Interviewer: The target is a DUF192 domain-containing protein from Desulfallaceae: MKIYIGKRLIADQVFMADNLFTRLKGLLGKTCMEQGQAMVIKPCNSIHTCFMRFNIDVLFIGKNNEVVKVVRNMAPFRFAAAIKAKYVIELPANFGIKPGELVEVLRSD

The starting antibody Fv, numbered sequentially along its heavy (H:) and light (L:) chains, is: VH: DVHLQESGPGLVKPSQSLSLTCYVTGYSISLFLFSTWIRQFPGNKLEWMGYILIDGLLFYNPSLKNRISITRDTSKNQFFLKLNSVTAEDTASYYCAAQFTDDDEIMNYWGQGTTLTVSS VL: QIVLTQSPAIMSASPGEKVTLTCSASSTVYPSYVYWYQQKPGSSPKLWIYSASKLASGVPARFSGSGSGTSYSLTISSLEAEDGASYFCHQLDPDGNTFGGGTKLEIK

In silico complex, binder last:
Amino acid sequence: MKIYIGKRLIADQVFMADNLFTRLKGLLGKTCMEQGQAMVIKPCNSIHTCFMRFNIDVLFIGKNNEVVKVVRNMAPFRFAAAIKAKYVIELPANFGIKPGELVEVLRSD
Amino acid sequence: DVHLQESGPGLVKPSQSLSLTCYVTGYSISLFLFSTWIRQFPGNKLEWMGYILIDGLLFYNPSLKNRISITRDTSKNQFFLKLNSVTAEDTASYYCAAQFTDDDEIMNYWGQGTTLTVSS
Amino acid sequence: QIVLTQSPAIMSASPGEKVTLTCSASSTVYPSYVYWYQQKPGSSPKLWIYSASKLASGVPARFSGSGSGTSYSLTISSLEAEDGASYFCHQLDPDGNTFGGGTKLEIK
């Protein structure tokens, strides 16, 4: 599974989670998120970073696959939400995605 | 301003249950990252008892796991501690505390504490 | 459970001195999990430092925190009379939070 913004590939190692416990389990014990990795949490409109050991970028994605909110370099033990979001993408810190950009999540064939 | 206030019985007999309420004003407890109970023994040693996370997950001190229950009622903006089968060793000051974030800054508030004495 | 050790239990220092309080952990603790509290007699603890090195709101700039692994410290660059208090370190491990025994800082 791959994630694009326009023609830019932003992740080719995508982990899917449908709840915060599975997401937490997937990130516990890590000291960073590696380049090319992403966590997609769907459905989701709020997240917290309790018990993380590194910073991340957080994208809140709306119903038309638009980025509705970005939290840059989100530190551990924080909370963020966006009412209009349908799902969340977590990326390595300082990735530089802006609100209004369109996201495509594509299966690898 | 965020304010926390503990309320409880002050004196409890051995083998009974302790029940405490944390009254919160100035912020919704539904937005607390941690809604926490801590106690401080004579001699000032602090012990974390447990907390409820913002998503409802419960974490308890393993030493208290079989005796402790922490709950919340977001409609009343209150959270609660129950400690069963108390002994004289449970004599302490009991605090509720909260942690949340405001504009990427950690905010952490404690109540004033309430003293519980366990005595015959 | 991770044991946090603060020594000595009581420390005395004069205004203007640099003071360093230490907190040792029985196993590795991540800096983002390390907090410090200040407590004055008759008052509840107050968050002083979070994530090992970040000052809580309203904390004077003379305070700083540092450390990693099993060794953490709180430093006061120039002691003031109002800094007399007990200081506790705290770790927020999901398998069990623990506090250090505290260091009481007395002003000479």

Designer: Every structure and binding outcome here is a prediction, with no experiment behind it.

Interviewer: The first mutant changes L:serine 32 to methionine and L:aspartate 95 to tyrosine. The serine rests on the target's Pro76, while the aspartate has no stable contact. Does this leave binding unchanged?

Designer: No, predicted binding goes up, and this becomes the working design. L:Met32 reaches target Arg53 as well as Pro76, and L:Tyr95 grazes target Leu28. The longer side chains probably cover more surface, though either could be responsible.

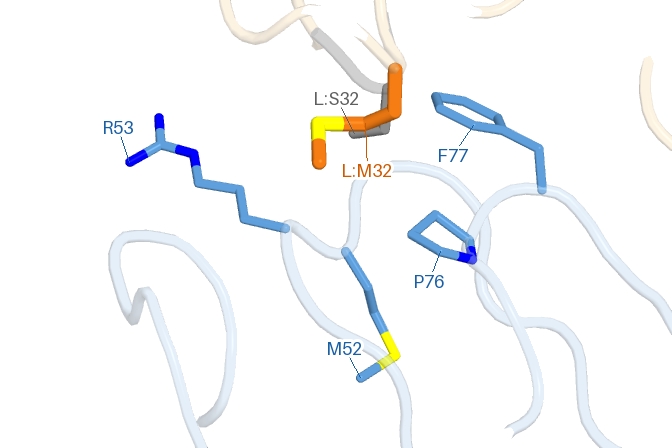
L:serine 32 to methionine is shown near target Arg53 and Pro76, with the old side chain gray, the new one orange and the target blue. Each close-up shows one of several predicted models, with close polar atoms joined by dashes; the description keeps to bonds found in a majority of the models.

Interviewer: Next are H:phenylalanine 34 to valine and H:isoleucine 54 to tryptophan. On the target, whose residues carry no prefix, the phenylalanine touches Cys50, Phe51 and Phe77, and the isoleucine His48 and Phe79. Can I order this without worrying about losing binding?

Designer: No, predicted binding drops sharply. No reliable pose emerges, so I can only suspect that valine leaves a hydrophobic gap or tryptophan crowds its neighbours.

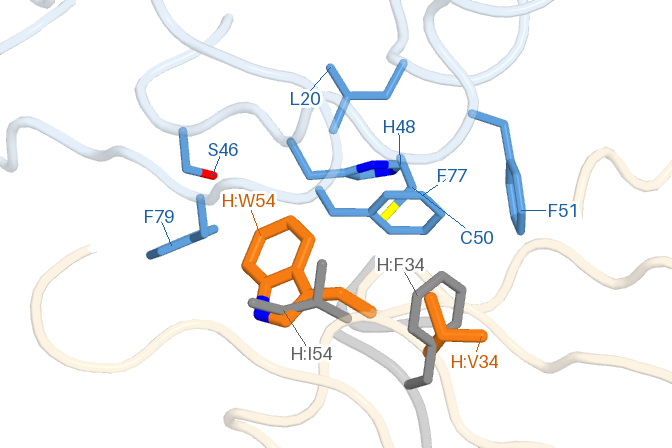
H:isoleucine 54 to tryptophan and H:phenylalanine 34 to valine appear with target His48, Phe51, Phe77 and Phe79.

Interviewer: Take H:aspartate 103 to glycine and L:tyrosine 30 to serine. The aspartate has no lasting contact, and the tyrosine lies against Arg53. Would these make the binder better?

Designer: Probably not; the prediction looks worse. Neither new residue holds on to the target. The cost could come from the lost ring contact or from glycine loosening CDR-H3.

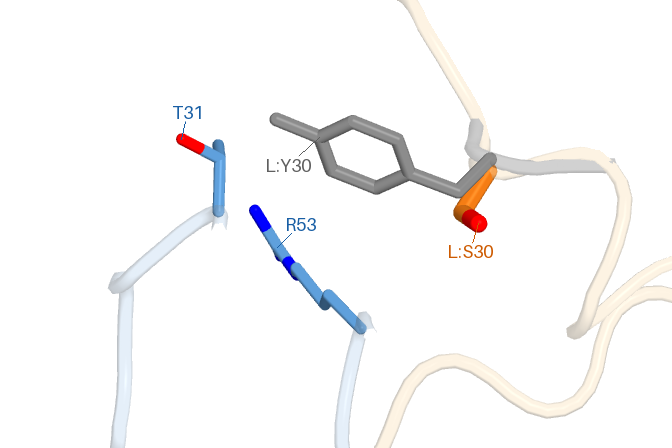
L:tyrosine 30 to serine appears beside target Thr31 and Arg53.

Interviewer: Now come H:glutamine 99 to leucine and L:tyrosine 33 to leucine. The glutamine brushes Phe77, while the tyrosine sits against Phe51 and Phe77 and hydrogen-bonds to the Phe51 backbone. After these mutations, how well does it bind?

Designer: It is predicted to bind better, so both join the working design. H:Leu99 settles against Phe77, and L:Leu33 keeps both rings without the hydrogen bond. L:Asp93 gains a salt bridge to Arg53 and L:Tyr30 reaches Thr31, while H:Phe34 loses Cys50, H:Phe59 loses Phe51 and H:Ile106 loses Arg78. Nonpolar side chains plausibly suit this aromatic patch, but I cannot divide the credit.

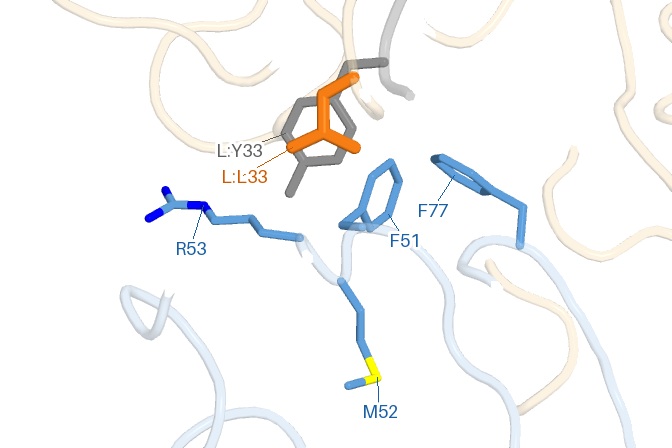
L:tyrosine 33 to leucine is drawn with target Phe51, Arg53 and Phe77.

Interviewer: Consider H:leucine 33 to methionine and H:phenylalanine 34 to methionine, in CDR-H1. The leucine touches Cys50, Phe77, Arg78 and Phe79, and the phenylalanine touches Phe51 and Phe77. Is binding unchanged?

Designer: No, computed binding goes down. H:Met33 keeps the same partners and H:Leu53 picks up Cys50, but H:Met34 loses Phe77. A flexible chain may be a poor substitute for a ring spanning both target phenylalanines.

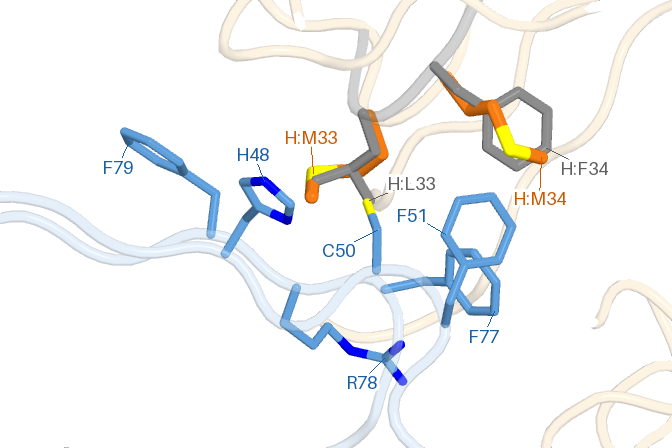
H:leucine 33 to methionine and H:phenylalanine 34 to methionine appear with target Cys50, Phe51 and Phe77.

Interviewer: What about H:leucine 33 to tryptophan and H:leucine 53 to phenylalanine? The first meets Cys50 and Phe77 through Phe79, and the second meets Phe51. Can I order this without risking binding?

Designer: No, binding is expected to fall steeply. The antibody cannot be placed with confidence, so no contacts explain it. One or both aromatics may be too bulky.

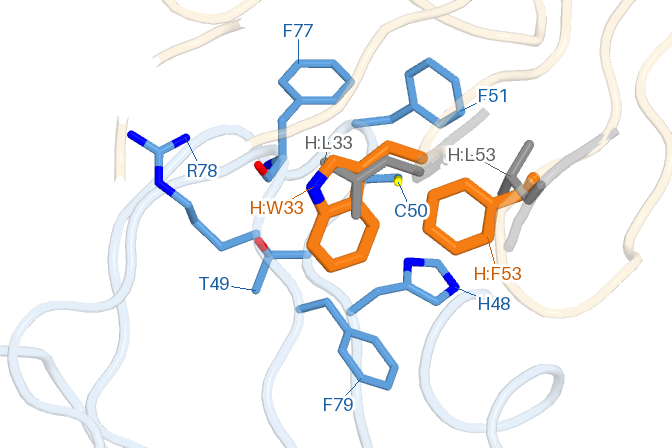
H:leucine 33 to tryptophan and H:leucine 53 to phenylalanine are overlaid on the working design's pose near target Cys50, Phe51 and Phe77.

Interviewer: Then there are H:threonine 101 to serine and L:valine 34 to leucine. The threonine hydrogen-bonds to the Phe77 backbone and leans on Arg78, while the valine has no regular target partner. Would this improve the binder?

Designer: Probably not; predicted binding looks unchanged, and neither is kept. H:Ser101 only skims Phe77 and Arg78, and L:Leu34 finds no partner either. The threonine's hydrogen bond may be dispensable.

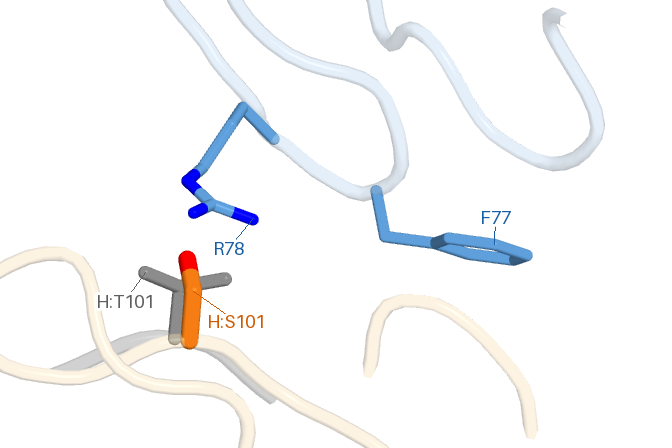
H:threonine 101 to serine is shown beside target Phe77 and Arg78.

Interviewer: Next are H:tyrosine 51 to arginine and H:aspartate 104 to glycine. The tyrosine contacts Phe51, and the aspartate holds Arg78 through a salt bridge and a backbone hydrogen bond. How well does it bind afterwards?

Designer: Less well, by prediction. The replacements only graze those partners, H:Leu99 loses Phe77, and the L:Asp93 salt bridge breaks. H:Phe34 gains Cys50, L:Pro94 gains Leu28 and L:Tyr30 hydrogen-bonds to Arg53, apparently without compensating. Lost charge pairing could be to blame, as could a new charge beside Phe51.

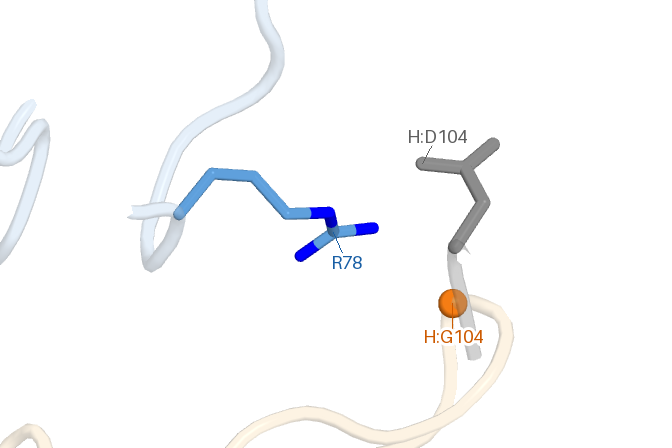
H:aspartate 104 to glycine is shown with target Arg78.

Interviewer: Take H:leucine 53 to lysine and L:leucine 92 to tyrosine. The former rests on Phe51, and the latter lightly touches Phe51 and Phe77. Does that leave binding unchanged?

Designer: No, modelled binding goes far down, with no trustworthy pose to inspect. Lysine may bring charge into a greasy patch, or tyrosine may not fit.

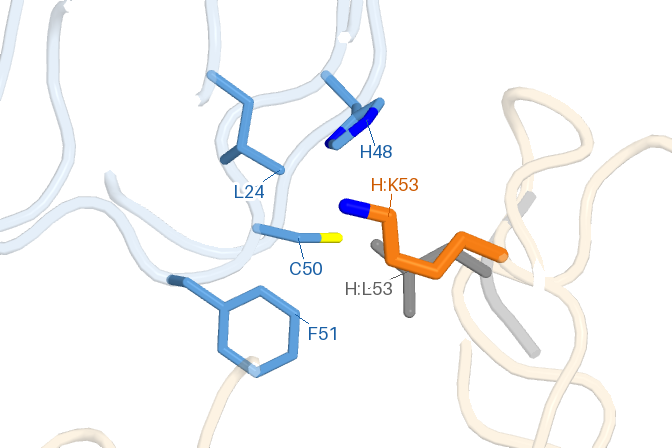
H:leucine 53 to lysine appears among target Leu24, His48, Cys50 and Phe51.

Interviewer: Now consider H:phenylalanine 34 to alanine and H:leucine 57 to alanine. The ring spans Phe51 and Phe77, and the leucine touches Phe21. Can I order it without fear of losing binding?

Designer: No, a large drop is predicted. Neither alanine keeps a stable contact. Every mutant replacing H:Phe34 fares worse, suggesting its ring matters, although it never changes alone.

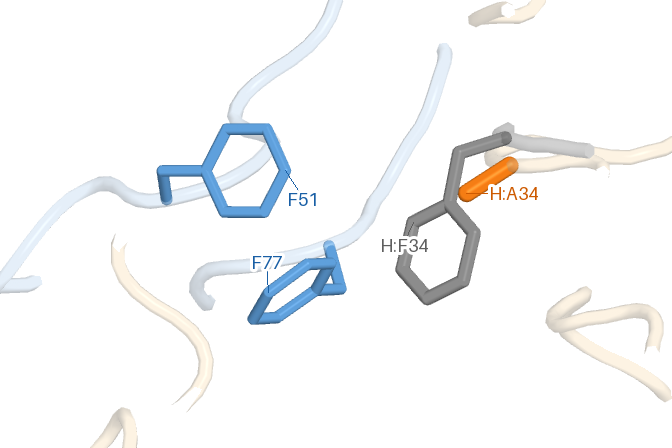
H:phenylalanine 34 to alanine is drawn with target Phe51 and Phe77.

Interviewer: How about H:aspartate 55 to serine and L:tyrosine 30 to isoleucine? The aspartate touches and hydrogen-bonds to His48, while the tyrosine covers Thr31 and Arg53. Would that make a better binder?

Designer: Probably not; the prediction looks far worse, and the pose is too uncertain to read. Serine may be too short to reach His48, but isoleucine could also be responsible.

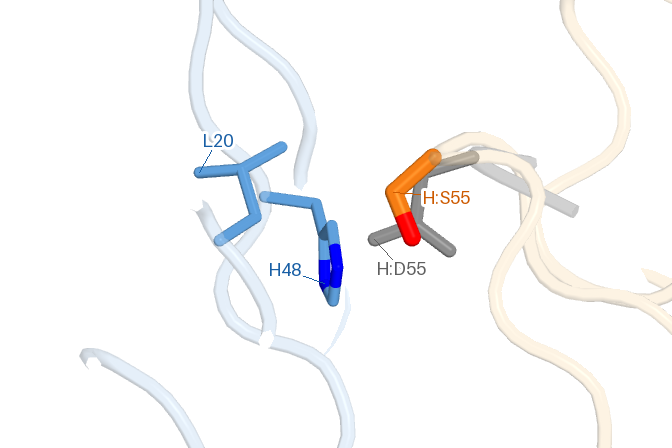
H:aspartate 55 to serine appears near target Leu20 and His48.

Interviewer: In CDR-L1, take L:tyrosine 30 to aspartate and L:methionine 32 to glutamine. The tyrosine meets Thr31 and Arg53, and the methionine Pro76. After these, how well does it bind?

Designer: About as well as before, by prediction, so the working design stays. L:Asp30 forms a salt bridge with Arg53, while L:Gln32 only brushes Arg53, Phe54, Pro76 and Phe77. H:Asp104 loses its backbone hydrogen bond to Arg78. The gains and losses may cancel.

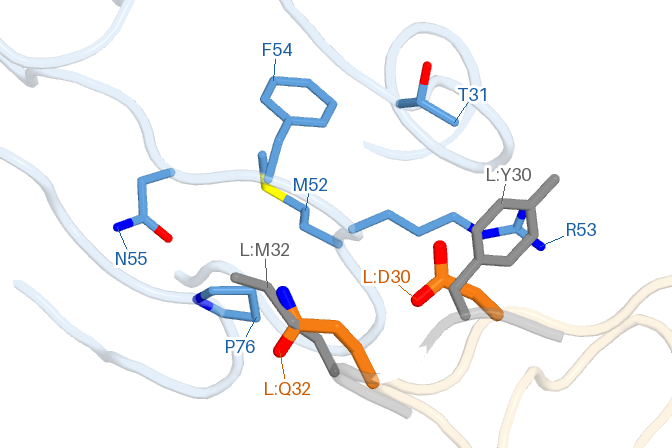
L:methionine 32 to glutamine and L:tyrosine 30 to aspartate appear with target Thr31, Arg53 and Pro76.

Interviewer: In CDR-L3, consider L:leucine 92 to phenylalanine and L:aspartate 93 to asparagine. The leucine skims Phe51 and Phe77, and the aspartate pairs with Arg53. Does binding stay the same?

Designer: No, predicted binding goes down. L:Phe92 presses on both rings, but L:Asn93 loses the salt bridge and merely grazes Phe51. H:Leu99 loses Phe77 and H:Asp104 its backbone bond, although H:Phe34 gains Cys50 and L:Pro94 gains Leu28. The missing charge, or crowding by the new ring, may outweigh the added packing.

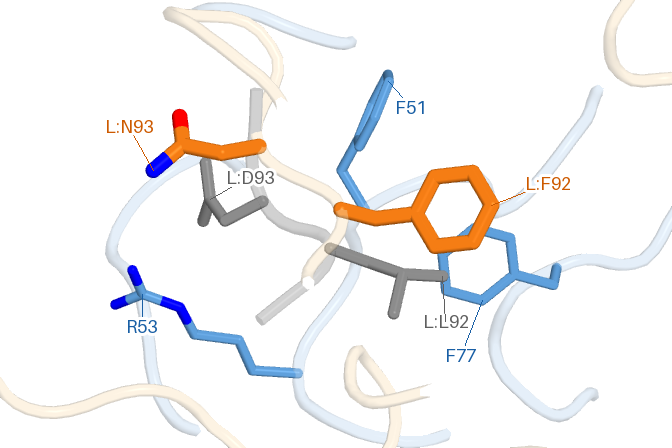
L:leucine 92 to phenylalanine and L:aspartate 93 to asparagine appear with target Phe51, Arg53 and Phe77.

Interviewer: Next are H:leucine 57 to alanine and H:methionine 107 to phenylalanine. The leucine touches Phe21, and the methionine has no consistent target contact. Can I order this without losing binding?

Designer: No, binding is expected to drop. Neither replacement engages the target. Losing Phe21 might matter, or H:Phe107 might disturb CDR-H3; the contacts do not settle it.

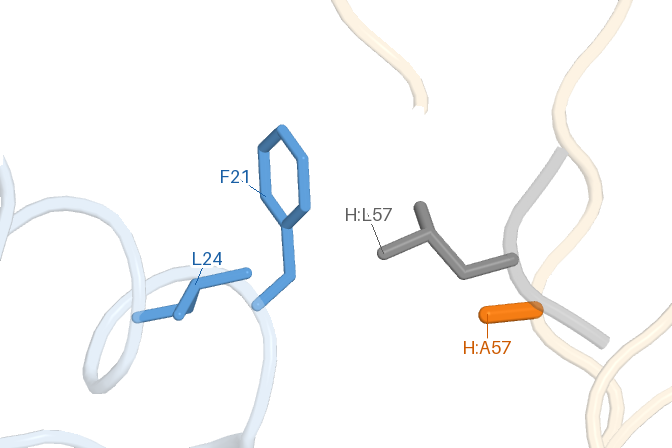
H:leucine 57 to alanine is shown near target Phe21 and Leu24.

Interviewer: Suppose H:leucine 57 to alanine comes with L:tyrosine 30 to serine. The leucine lies on Phe21, and the tyrosine on Thr31 and Arg53. Would that make the binder better?

Designer: Probably, yes; predicted binding improves, and both are kept. H:Ala57 has no stable contact, but H:Phe59 takes over Phe21, and L:Ser30 touches Arg53. These contacts do not clearly explain the gain. The earlier losses involving these mutations may reflect their partner mutations or the surrounding sequence.

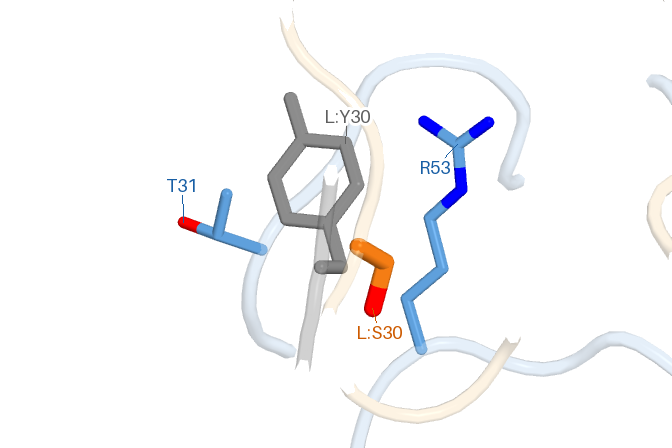
L:tyrosine 30 to serine is drawn with target Thr31 and Arg53.

Interviewer: Which design is best overall?

Designer: That one, carrying H:Ala57, H:Leu99, L:Ser30, L:Met32, L:Leu33 and L:Tyr95. It is predicted to bind far better than the start, with moderate confidence in its interface: VH: DVHLQESGPGLVKPSQSLSLTCYVTGYSISLFLFSTWIRQFPGNKLEWMGYILIDGALFYNPSLKNRISITRDTSKNQFFLKLNSVTAEDTASYYCAALFTDDDEIMNYWGQGTTLTVSS VL: QIVLTQSPAIMSASPGEKVTLTCSASSTVSPMLVYWYQQKPGSSPKLWIYSASKLASGVPARFSGSGSGTSYSLTISSLEAEDGASYFCHQLDPYGNTFGGGTKLEIK

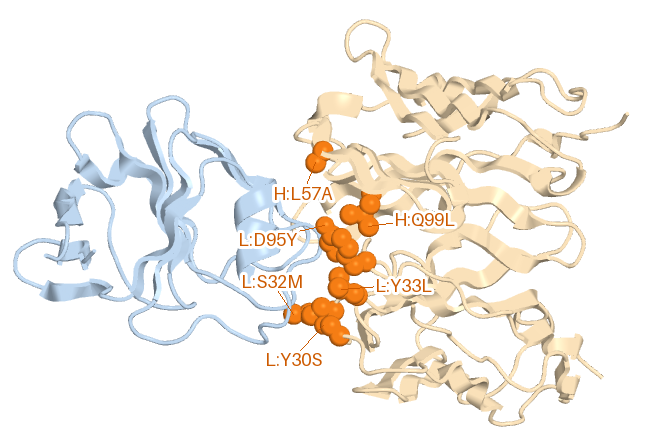
The whole final complex shows the target in pale blue, the binder in pale orange and the side chains changed from the start as orange spheres.

Interviewer: What does this target want from a binder?

Designer: The predictions favor hydrophobic cover over Phe51 and Phe77, with an aromatic ring at H:34 and leucines at H:33, H:53, H:99 and L:33. Around that core they favor acidic partners: H:Asp104 for Arg78, L:Asp93 for Arg53 and H:Asp55 for His48. L:Met32 and L:Tyr95 extend the contact toward Pro76 and Leu28, while H:57 and L:30 can be small.

Because the mutations come in pairs, each assignment is an inference. Still, the predictions argue against shrinking H:Phe34, removing those acids, placing positive charges beside Phe51, or putting bulky aromatics at H:33, H:53 or L:92.